Side-chain swaps in a minibinder against an Anaerovibrio HEPN domain-containing protein

The target was a HEPN domain-containing protein from Anaerovibrio.

Target sequence: MSDDTLLDIAKSNLESAKLLYRYKTDDEIRLNTVGFLLQQAIELALKHHLELNGVDYPRTHDIDSLLALCAEGEFEELEPWAETITSMESKTRYIKNYRLAVRKVDQIMKLADDLFQKIEKIHAKDNEEREE

Starting binder sequence: SEEAEREKYQYQMGLDALSMYAEILQTALRVKQTGEKSPDAELVKKMTPEELAFLAAMFGKTLAEAQAYADEHGEPQDFLDRMKAIYAEVEAN

Modelled complex:
């Protein structure tokens, strides 16, 4: 793993989260680590997208703030989860409601997979249009 | 500061991840070398060689990042020294 893109790093974080979650999920410390890796994966993917669009973004871990810099409705399915995902990084050790139910972890992992695919599709199309 | 607190928290989460990577990889090594039969061994046997190789790569990367932070901020080294020994054992096998 040499000089990976932010999206490459995001994918590695997501894969690590998935494997750690599958191994043991009944320990609070492990769930906090899984949640942290999930938040990082989504944050990095959005930052990657913004950088490729030439959009400056503040130094933040706030998913709401990053989504606000994206095109309207571009990642609409992620919007209801933005506050929850943000809290997984900055408050995981202190917030009881953050503790992930098994169903919510699976949903957020699916949202991350869909996000990565959409970002790749968006920028692959841009490359095709420029190569004329 | 708030940024420094977040960086310290990120470092602590990295240490937790290292513990989990080490546990999985050491269990995989015991299964390979001794045929260990335990609940943990059964969980690890469900992982593919490709998944275990990925976790070994993540272990090495996370360890390097944690070491860099610890060097810069004067954090204790004994845990990281133990993780480096485990990583070396995993890579040798």
């Amino acid at each position: 793993m040499s000089d990976d893109t932010l999206l490459d790093i995001a994918k590695s974080n997501l894969e690590s989260a998935k494997l750690l979650y599958r191994y043991k999920t009944d320990d609070e410390i492990r769930l906090n680590t899984v949640g942290f890796l999930l938040q990082q994966a989504i944050e990095l993917a959005l930052k990657h997208h913004l950088e490729l669009n030439g959009v400056d973004y503040p130094r933040t871990h706030d998913i709401d703030s990053l989504l606000a810099l994206c095109a309207e409705g571009e990642f609409e399915e992620l919007e209801p989860w933005a506050e929850t995902i943000t809290s997984m990084e900055s408050k995981t050790r202190y917030i009881k409601n953050y503790r992930l139910a098994v169903r919510k972890v699976d949903q957020i992992m699916k949202l991350a997979d869909d996000l990565f695919q959409k970002i790749e599709k968006i920028h692959a199309k841009d490359n095709e249009e420029r190569e004329e | 500061s708030e940024e420094a607190e977040r960086e310290k928290y990120q470092y602590q989460m990295g240490l937790d991840a290292l513990s989990m990577y080490a546990e999985i990889l050491q269990t995989a090594l015991r299964v390979k070398q001794t045929g260990e039969k335990s609940p943990d061994a059964e969980l690890v046997k469900k992982m593919t060689p490709e998944e275990l190789a990925f976790l070994a790569a993540m272990f090495g990367k996370t360890l390097a990042e944690a070491q860099a932070y610890a060097d810069e901020h004067g954090e204790p080294q004994d845990f990281l020294d133990r993780m480096k020994a485990i990583y070396a054992e995993v890579e040798a096998n």

All structures and binding effects here are model predictions, and experiments might show something different.

The first variant swapped binder Arg6 to Asp in helix 1, where the arginine had rested against target His61. With this swap included, the binder was predicted to outbind the starting design, and it became the running best. Asp6 formed a salt bridge with target Arg59, while binder Glu3 and Tyr9 picked up packing against target Arg59 and Lys91, respectively. An acid probably suited the neighborhood of Arg59 better than another positive charge.

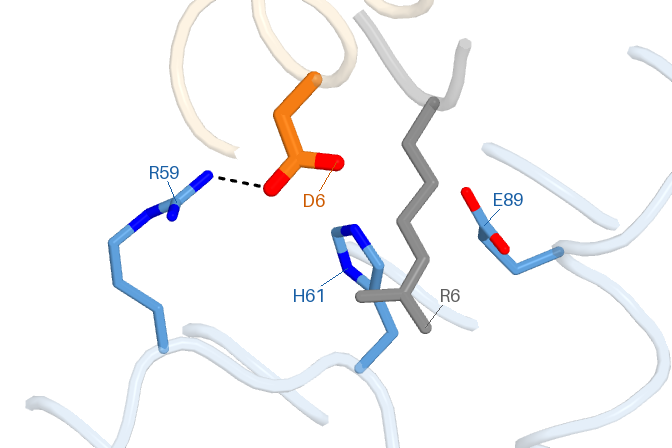
Arg6 to Asp near target Arg59, His61 and Glu89, with the old side chain gray, the new one orange and target residues blue. Dashes in these pictures mark polar contacts in a single prediction; the text goes by what most predictions agree on, which may be fewer bonds.

The next variant combined Gln10 to Trp in helix 1 with Leu43 to Phe in helix 2. The old residues had touched target Phe36 and Tyr23, respectively. Computed scoring placed the pair below the running best, and it was dropped. Trp10 reached target Phe36, Gln40, His61 and Glu89, and Phe43 stayed on Tyr23. Binder Tyr9 gained a hydrogen bond to the backbone of target Ser90 but lost Phe36. The bulky tryptophan may have displaced its neighbor, though neither swap was tested alone.

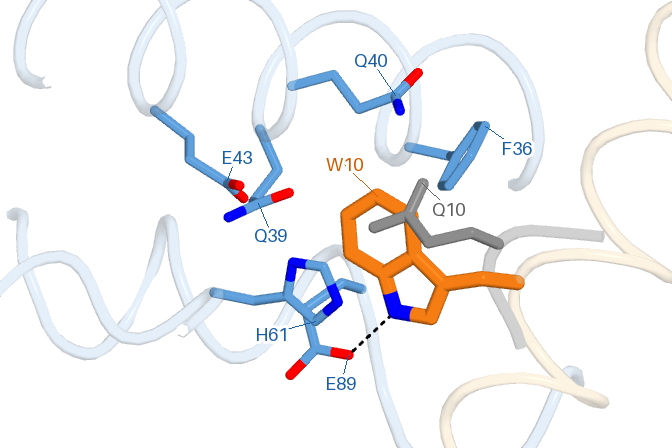
Gln10 to Trp near target Phe36, Gln40, His61 and Glu89, with the old binder laid onto the new pose.

Tyr9 to Arg was paired with Glu51 to Arg. Tyr9 had lain against target Phe36, Glu89 and Lys91 and hydrogen-bonded to the Glu89 backbone. Glu51, in helix 3, had touched target Leu19 and formed a salt bridge with Arg22, close to the like-charged Glu15. The pair was predicted to strongly disfavor complex formation and was discarded. No reliable binding pose emerged. Lost aromatic packing and a positive charge facing target Arg22 were both plausible causes.

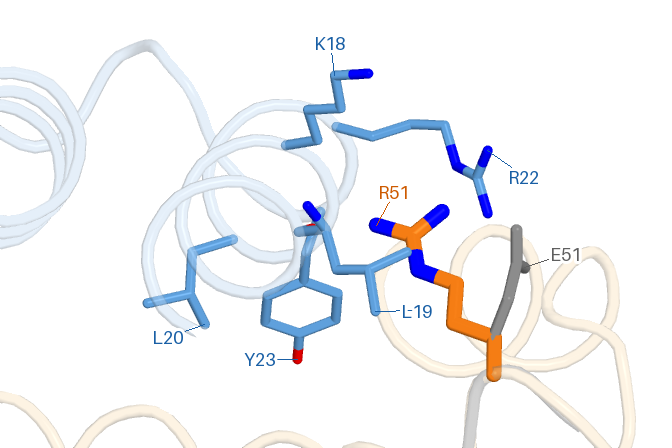
Glu51 to Arg near target Leu19 and Arg22, with the variant laid onto the earlier design's pose.

Asp16 to Glu came with Phe54 to Leu. Asp16, in helix 1, had only grazed target Thr33, whereas Phe54, in helix 3, had covered target Ser12, Glu15, Ser16 and Leu19. Swapped into the running best, the pair impaired modelled binding and was not kept. Glu16 reached target Ile29, but Leu54 retained only Ser12 and Glu15. The smaller side chain may have covered too little of that target helix.

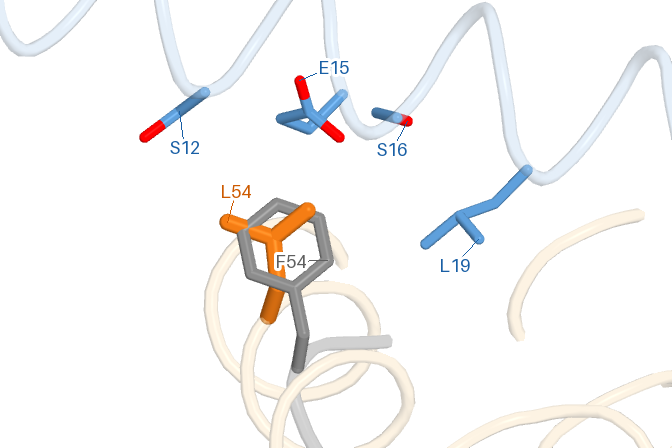
Phe54 to Leu beside target Ser12, Glu15, Ser16 and Leu19.

Glu2 to Gln was tried with Met47 to Gln. Glu2 had no lasting contact with the target, and Met47, in the loop after helix 2, had leaned on target Tyr23. The swaps were expected to make the binder less potent at binding than the running best, and were left behind. Gln2 also made no lasting contact. Gln47 traded the Tyr23 packing for a hydrogen bond to target Arg22, and binder Tyr9 lost its bond to the target Glu89 backbone. A polar contact at 47 was perhaps a poor substitute for nonpolar packing.

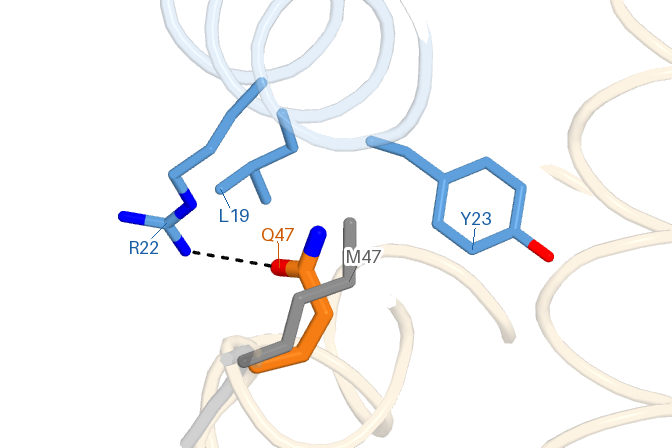
Met47 to Gln near target Leu19, Arg22 and Tyr23.

Another variant made the swaps Lys45 to Ser in helix 2 and Met58 to Gln in helix 3. Lys45 had not consistently touched the target, while Met58 had sat against target Ser12. With both included, the binder was predicted to outbind the running best, so both were carried forward. Ser45 made no regular contact, Gln58 just brushed target Ser12 and Ser16, and the backbone of binder Lys46 gained a hydrogen bond to target Arg22. That bond may have helped, but the swapped residues' own contacts did not explain the gain.

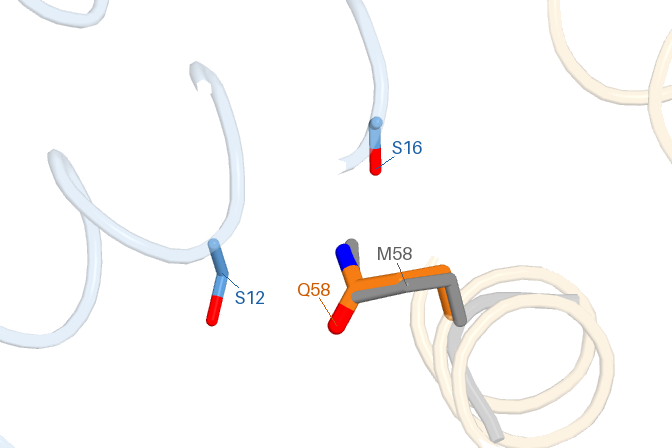
Met58 to Gln beside target Ser12 and Ser16.

Ala17 to Phe and Ile24 to Thr both fell in helix 1. Ala17 had scarcely reached target Thr33, and Ile24 had packed against target Tyr23. Computed scoring put the variant about level with the running best, which stayed in place. Phe17 met target Thr33, Phe36 and Leu37, Thr24 hydrogen-bonded to target Arg30, and binder Asp40 gained bonds to target Thr25. Packing on Tyr23 diminished, however, and the bond from binder Lys46 to target Arg22 disappeared. Gains and losses may have cancelled.

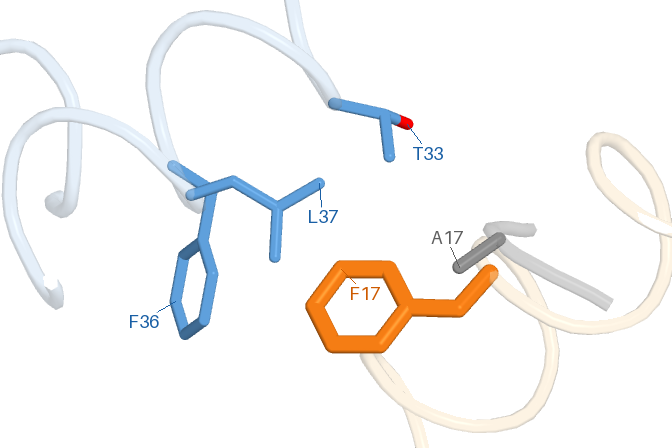
Ala17 to Phe beside target Thr33, Phe36 and Leu37.

Gln10 to Tyr was combined with Ala17 to Gly, replacing a residue resting on target Phe36 and one grazing target Thr33. In the prediction, the pair strongly disfavored complex formation, and it was dropped. The binder took a different pose, with Tyr10 against target Leu6 and Leu44 and hydrogen-bonded to Tyr57, and Gly17 hardly touching Phe36. A ring at 10 may again have fitted poorly in the original site, and glycine may have loosened helix 1.

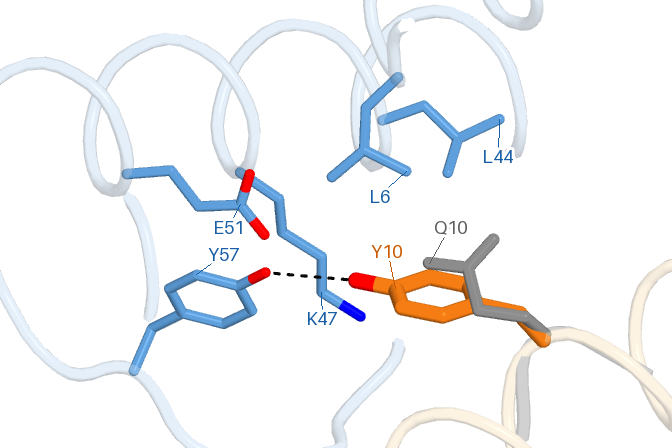
Gln10 to Tyr near target Leu6, Leu44 and Tyr57, with the old binder laid onto the new pose.

Glu51 to Phe was tested alone, replacing the residue that touched target Leu19 and paired with Arg22 near Glu15. Placed in the running best, it severely impaired predicted binding and was not kept. The model found no dependable pose. The salt bridge to Arg22 apparently mattered more than relief from repulsion by Glu15, although the ring's bulk could also have contributed.

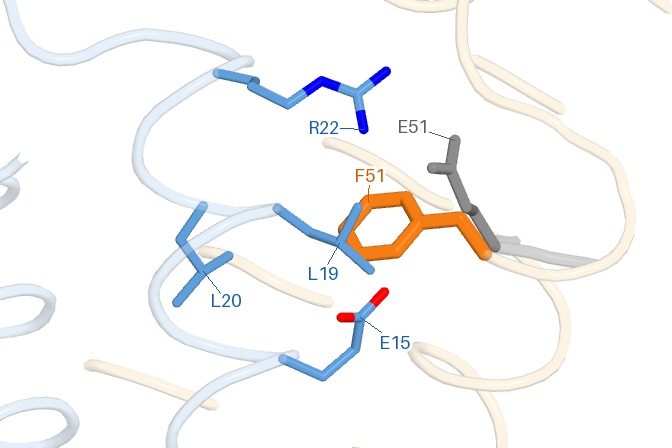
Glu51 to Phe near target Glu15, Leu19 and Arg22, with the variant laid onto the earlier design's pose.

Lys46 to Thr changed a helix 2 residue whose backbone bonded to target Arg22. The swap was expected to leave the binder about as potent at binding as the running best, and was not adopted. Thr46 kept the backbone bond and added a side-chain hydrogen bond to Arg22. The shared backbone contact probably accounted for most of what this position offered.

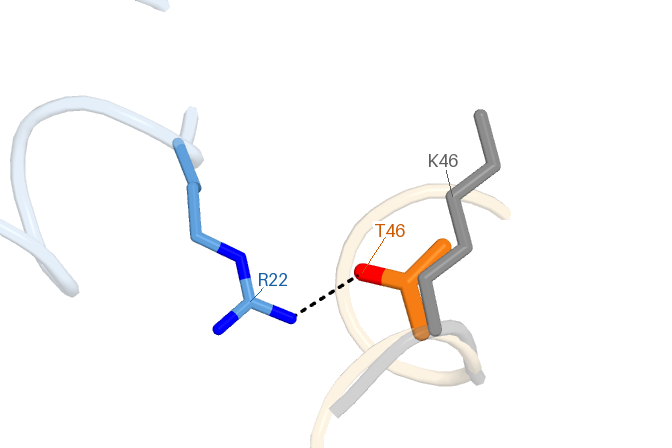
Lys46 to Thr beside target Arg22.

Phe54 to Leu was next paired with Leu55 to Phe. Phe54 had spanned target Ser12, Glu15, Ser16 and Leu19, and Leu55 had also touched Leu19. With these swaps included, the binder was predicted to fall far short of the running best, and they were discarded. No convincing pose remained. Moving the ring along by one residue turns it around the helix, so Phe55 probably could not stand in for Phe54.

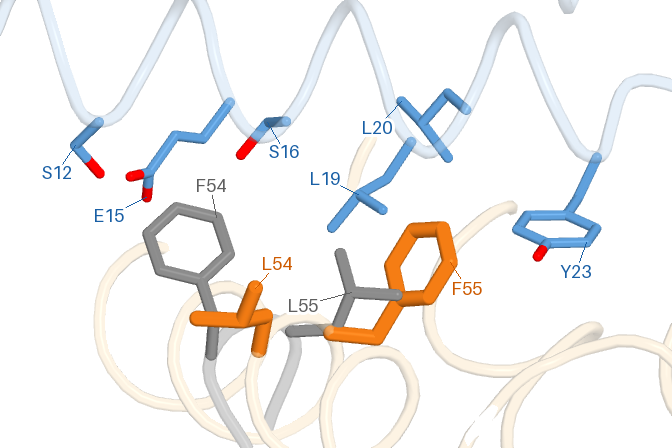
Phe54 to Leu and Leu55 to Phe near target Ser12, Glu15, Ser16 and Leu19.

Met20 to Tyr came with Met47 to Tyr. Met20, in helix 1, had contacted target Leu20, Arg30 and Thr33, and Met47 had contacted target Tyr23. Computed scoring placed this variant above the running best, and both swaps were carried forward. Tyr20 kept the methionine's contacts, added target Tyr23, and hydrogen-bonded to the backbones of target Leu20 and Tyr23. Tyr47 packed against target Leu19, Arg22 and Tyr23 and bonded to the Leu19 backbone. Binder Ser19 and Thr27 also gained hydrogen bonds to target Arg30 and Tyr23, respectively. Tyrosine likely suited both sites because its ring supplied packing while its hydroxyl could reach backbone groups, though the two contributions were not separated.

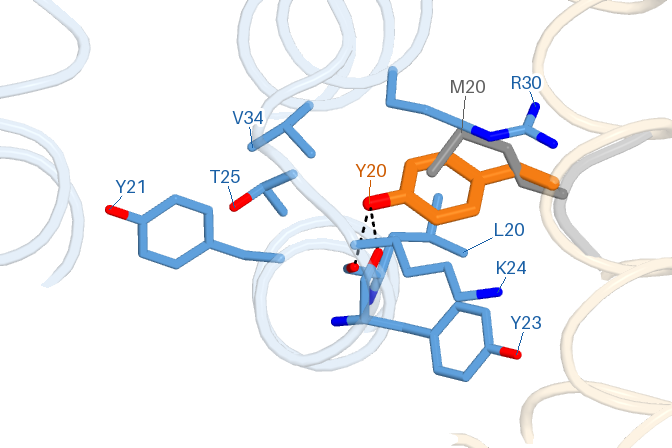
Met20 to Tyr among target Leu20, Tyr23 and Arg30.

Glu3 to Tyr was combined with Tyr21 to His, both in helix 1. Glu3 had lain against target Arg59, while Tyr21 had packed against target Ser16 and Leu20 and hydrogen-bonded to Ser16. The pair was predicted to weigh heavily against complex formation and was dropped. No pose could be assigned with confidence. The shorter histidine may have fallen short of Ser16, but an effect of Tyr3 could not be excluded.

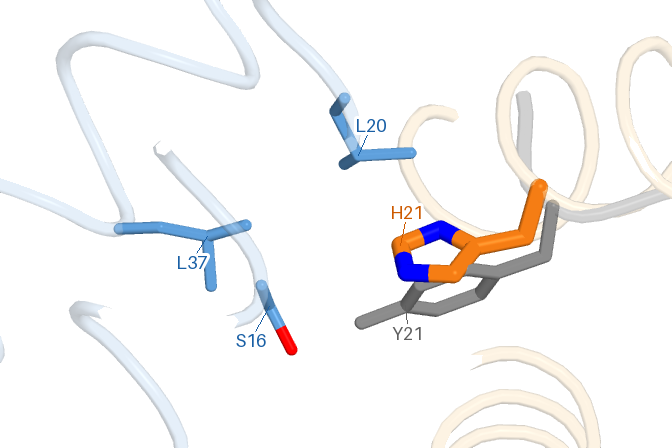
Tyr21 to His near target Ser16, Leu20 and Leu37, with the variant laid onto the earlier design's pose.

Glu5 to Phe accompanied Phe54 to Asn. Glu5, in helix 1, had no persistent target contact, and Phe54 had covered the target's stretch from Ser12 to Leu19. Introduced into the running best, the swaps sharply impaired modelled binding and were not retained. The pose became uncertain. As with leucine at 54, losing the broad ring was the likely cause, although Phe54 was never swapped alone.

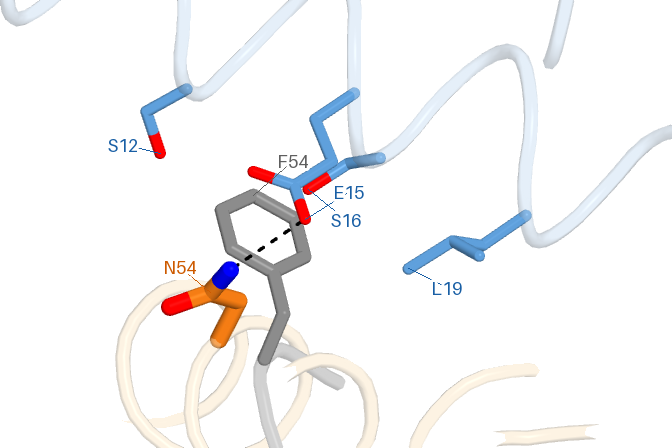
Phe54 to Asn beside target Ser12, Glu15, Ser16 and Leu19.

Glu51 to Phe was tried again, now with Tyr20 and Tyr47 present. Glu51 had still touched target Leu19 and paired with Arg22. The swap was expected to make the binder far less potent at binding than the running best, and was discarded. Again no reliable pose emerged, suggesting that the added tyrosines could not make up for losing the glutamate.

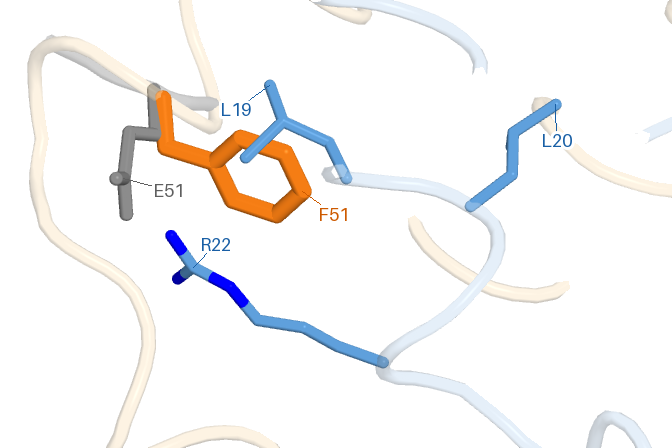
Glu51 to Phe near target Leu19, Leu20 and Arg22, with the variant laid onto the earlier design's pose.

Asp40 to Gly, in helix 2, was paired with Glu51 to Lys. The old residues had formed salt bridges with target Lys24 and Arg22, respectively. With both swaps included, the binder was predicted to greatly underperform the running best, and neither was kept. The model did not settle on a pose. Losing both acids while setting a lysine opposite Arg22 probably spoiled the charge match.

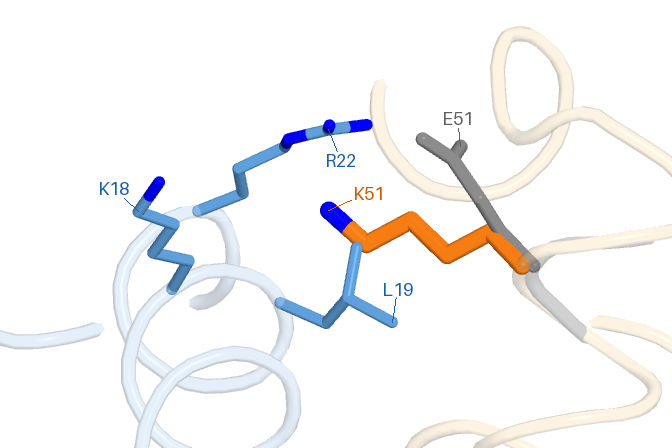
Glu51 to Lys near target Lys18, Leu19 and Arg22, with the variant laid onto the earlier design's pose.

Met13 to Lys came with Tyr20 to Arg. Met13, in helix 1, had rested on target Phe36, and Tyr20 had nestled among target Leu20, Tyr23, Arg30 and Thr33 with bonds to the backbone. Computed scoring put the pair far below the running best, and it was dropped. The binder moved to another pose, with Lys13 touching target Asn53 and bonding to the Leu52 backbone, and Arg20 against target Cys70. Positive charges probably suited neither the nonpolar Phe36 nor the site beside Arg30.

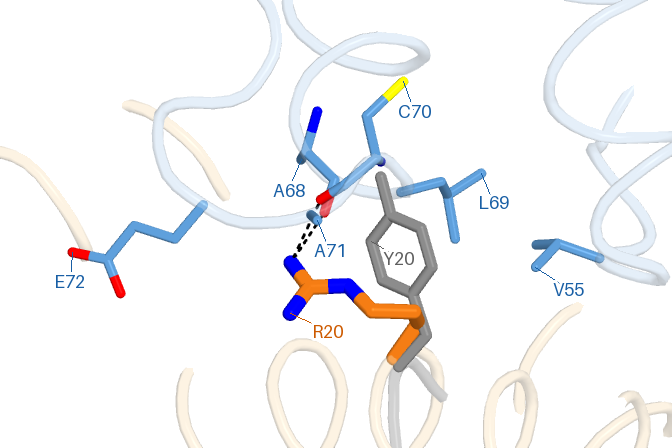
Tyr20 to Arg near target Leu69, Cys70 and Ala71, with the old binder laid onto the new pose.

Glu3 to Leu replaced a residue lying against target Arg59. The swap was predicted to leave complex formation essentially unaffected, and the running best stood. Leu3 also packed against Arg59, so the charge at 3 seemed dispensable. Around target Tyr23, binder Glu23 gained a hydrogen bond while Thr27 and Tyr47 lost their contacts, and binder Ser19 lost its bond to target Arg30.

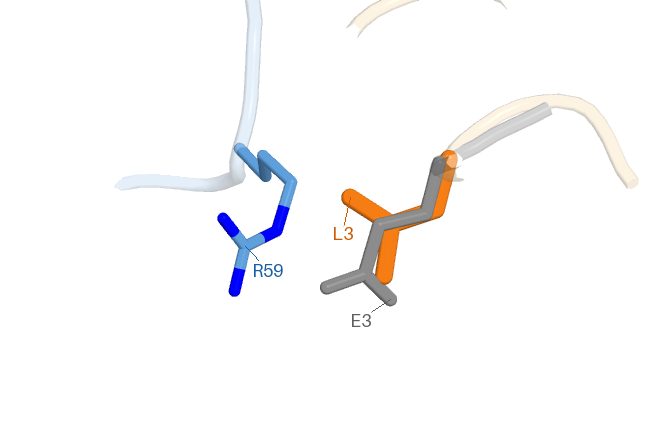
Glu3 to Leu beside target Arg59.

The best design overall carried Arg6 to Asp, Met20 to Tyr, Lys45 to Ser, Met47 to Tyr and Met58 to Gln. It was predicted to bind far better than the starting design, with a confidently modelled interface.

Final binder sequence: SEEAEDEKYQYQMGLDALSYYAEILQTALRVKQTGEKSPDAELVSKYTPEELAFLAAQFGKTLAEAQAYADEHGEPQDFLDRMKAIYAEVEAN

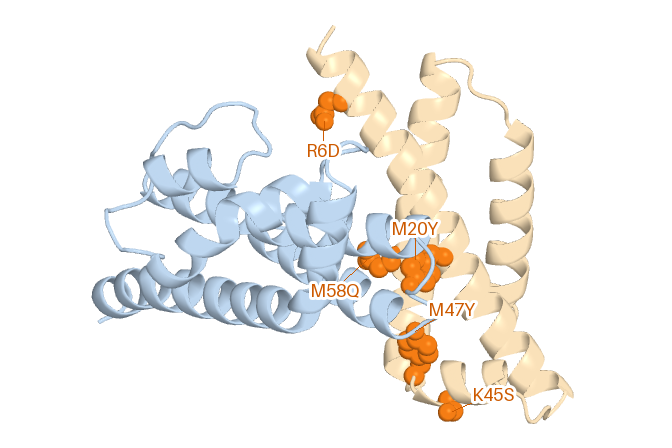
The whole final complex, with the target pale blue, the binder pale orange and the side chains that differ from the start as orange spheres.

Taken together, the predictions favored a binder that covered the target's Ser12 to Tyr23 stretch with aromatic side chains. Binder Tyr20 and Tyr47 combined packing around target Leu19, Leu20 and Tyr23 with hydrogen bonds to its backbone, Tyr21 bonded to target Ser16, and Phe54 lay across target Ser12 to Leu19. Binder Tyr9, Gln10 and Met13 covered target Phe36. Most of these positions were changed only in pairs, so their individual weights remained uncertain.

The predictions also favored acids near the target's basic residues. The clearest case was binder Glu51 opposite target Arg22, and binder Glu23 and Asp40 paired with target Lys24, with Glu23 also reaching Arg30. Asp was preferred to Arg at binder position 6, although in the final model it bonded to target His61 instead of Arg59. Leu at 3 and Thr at 46 were tolerated. The predictions argued against replacing Glu51, shrinking Phe54, placing large rings at 10, or putting positive charges at 9, 13 and 20, and extra contacts did not by themselves mean better predicted binding.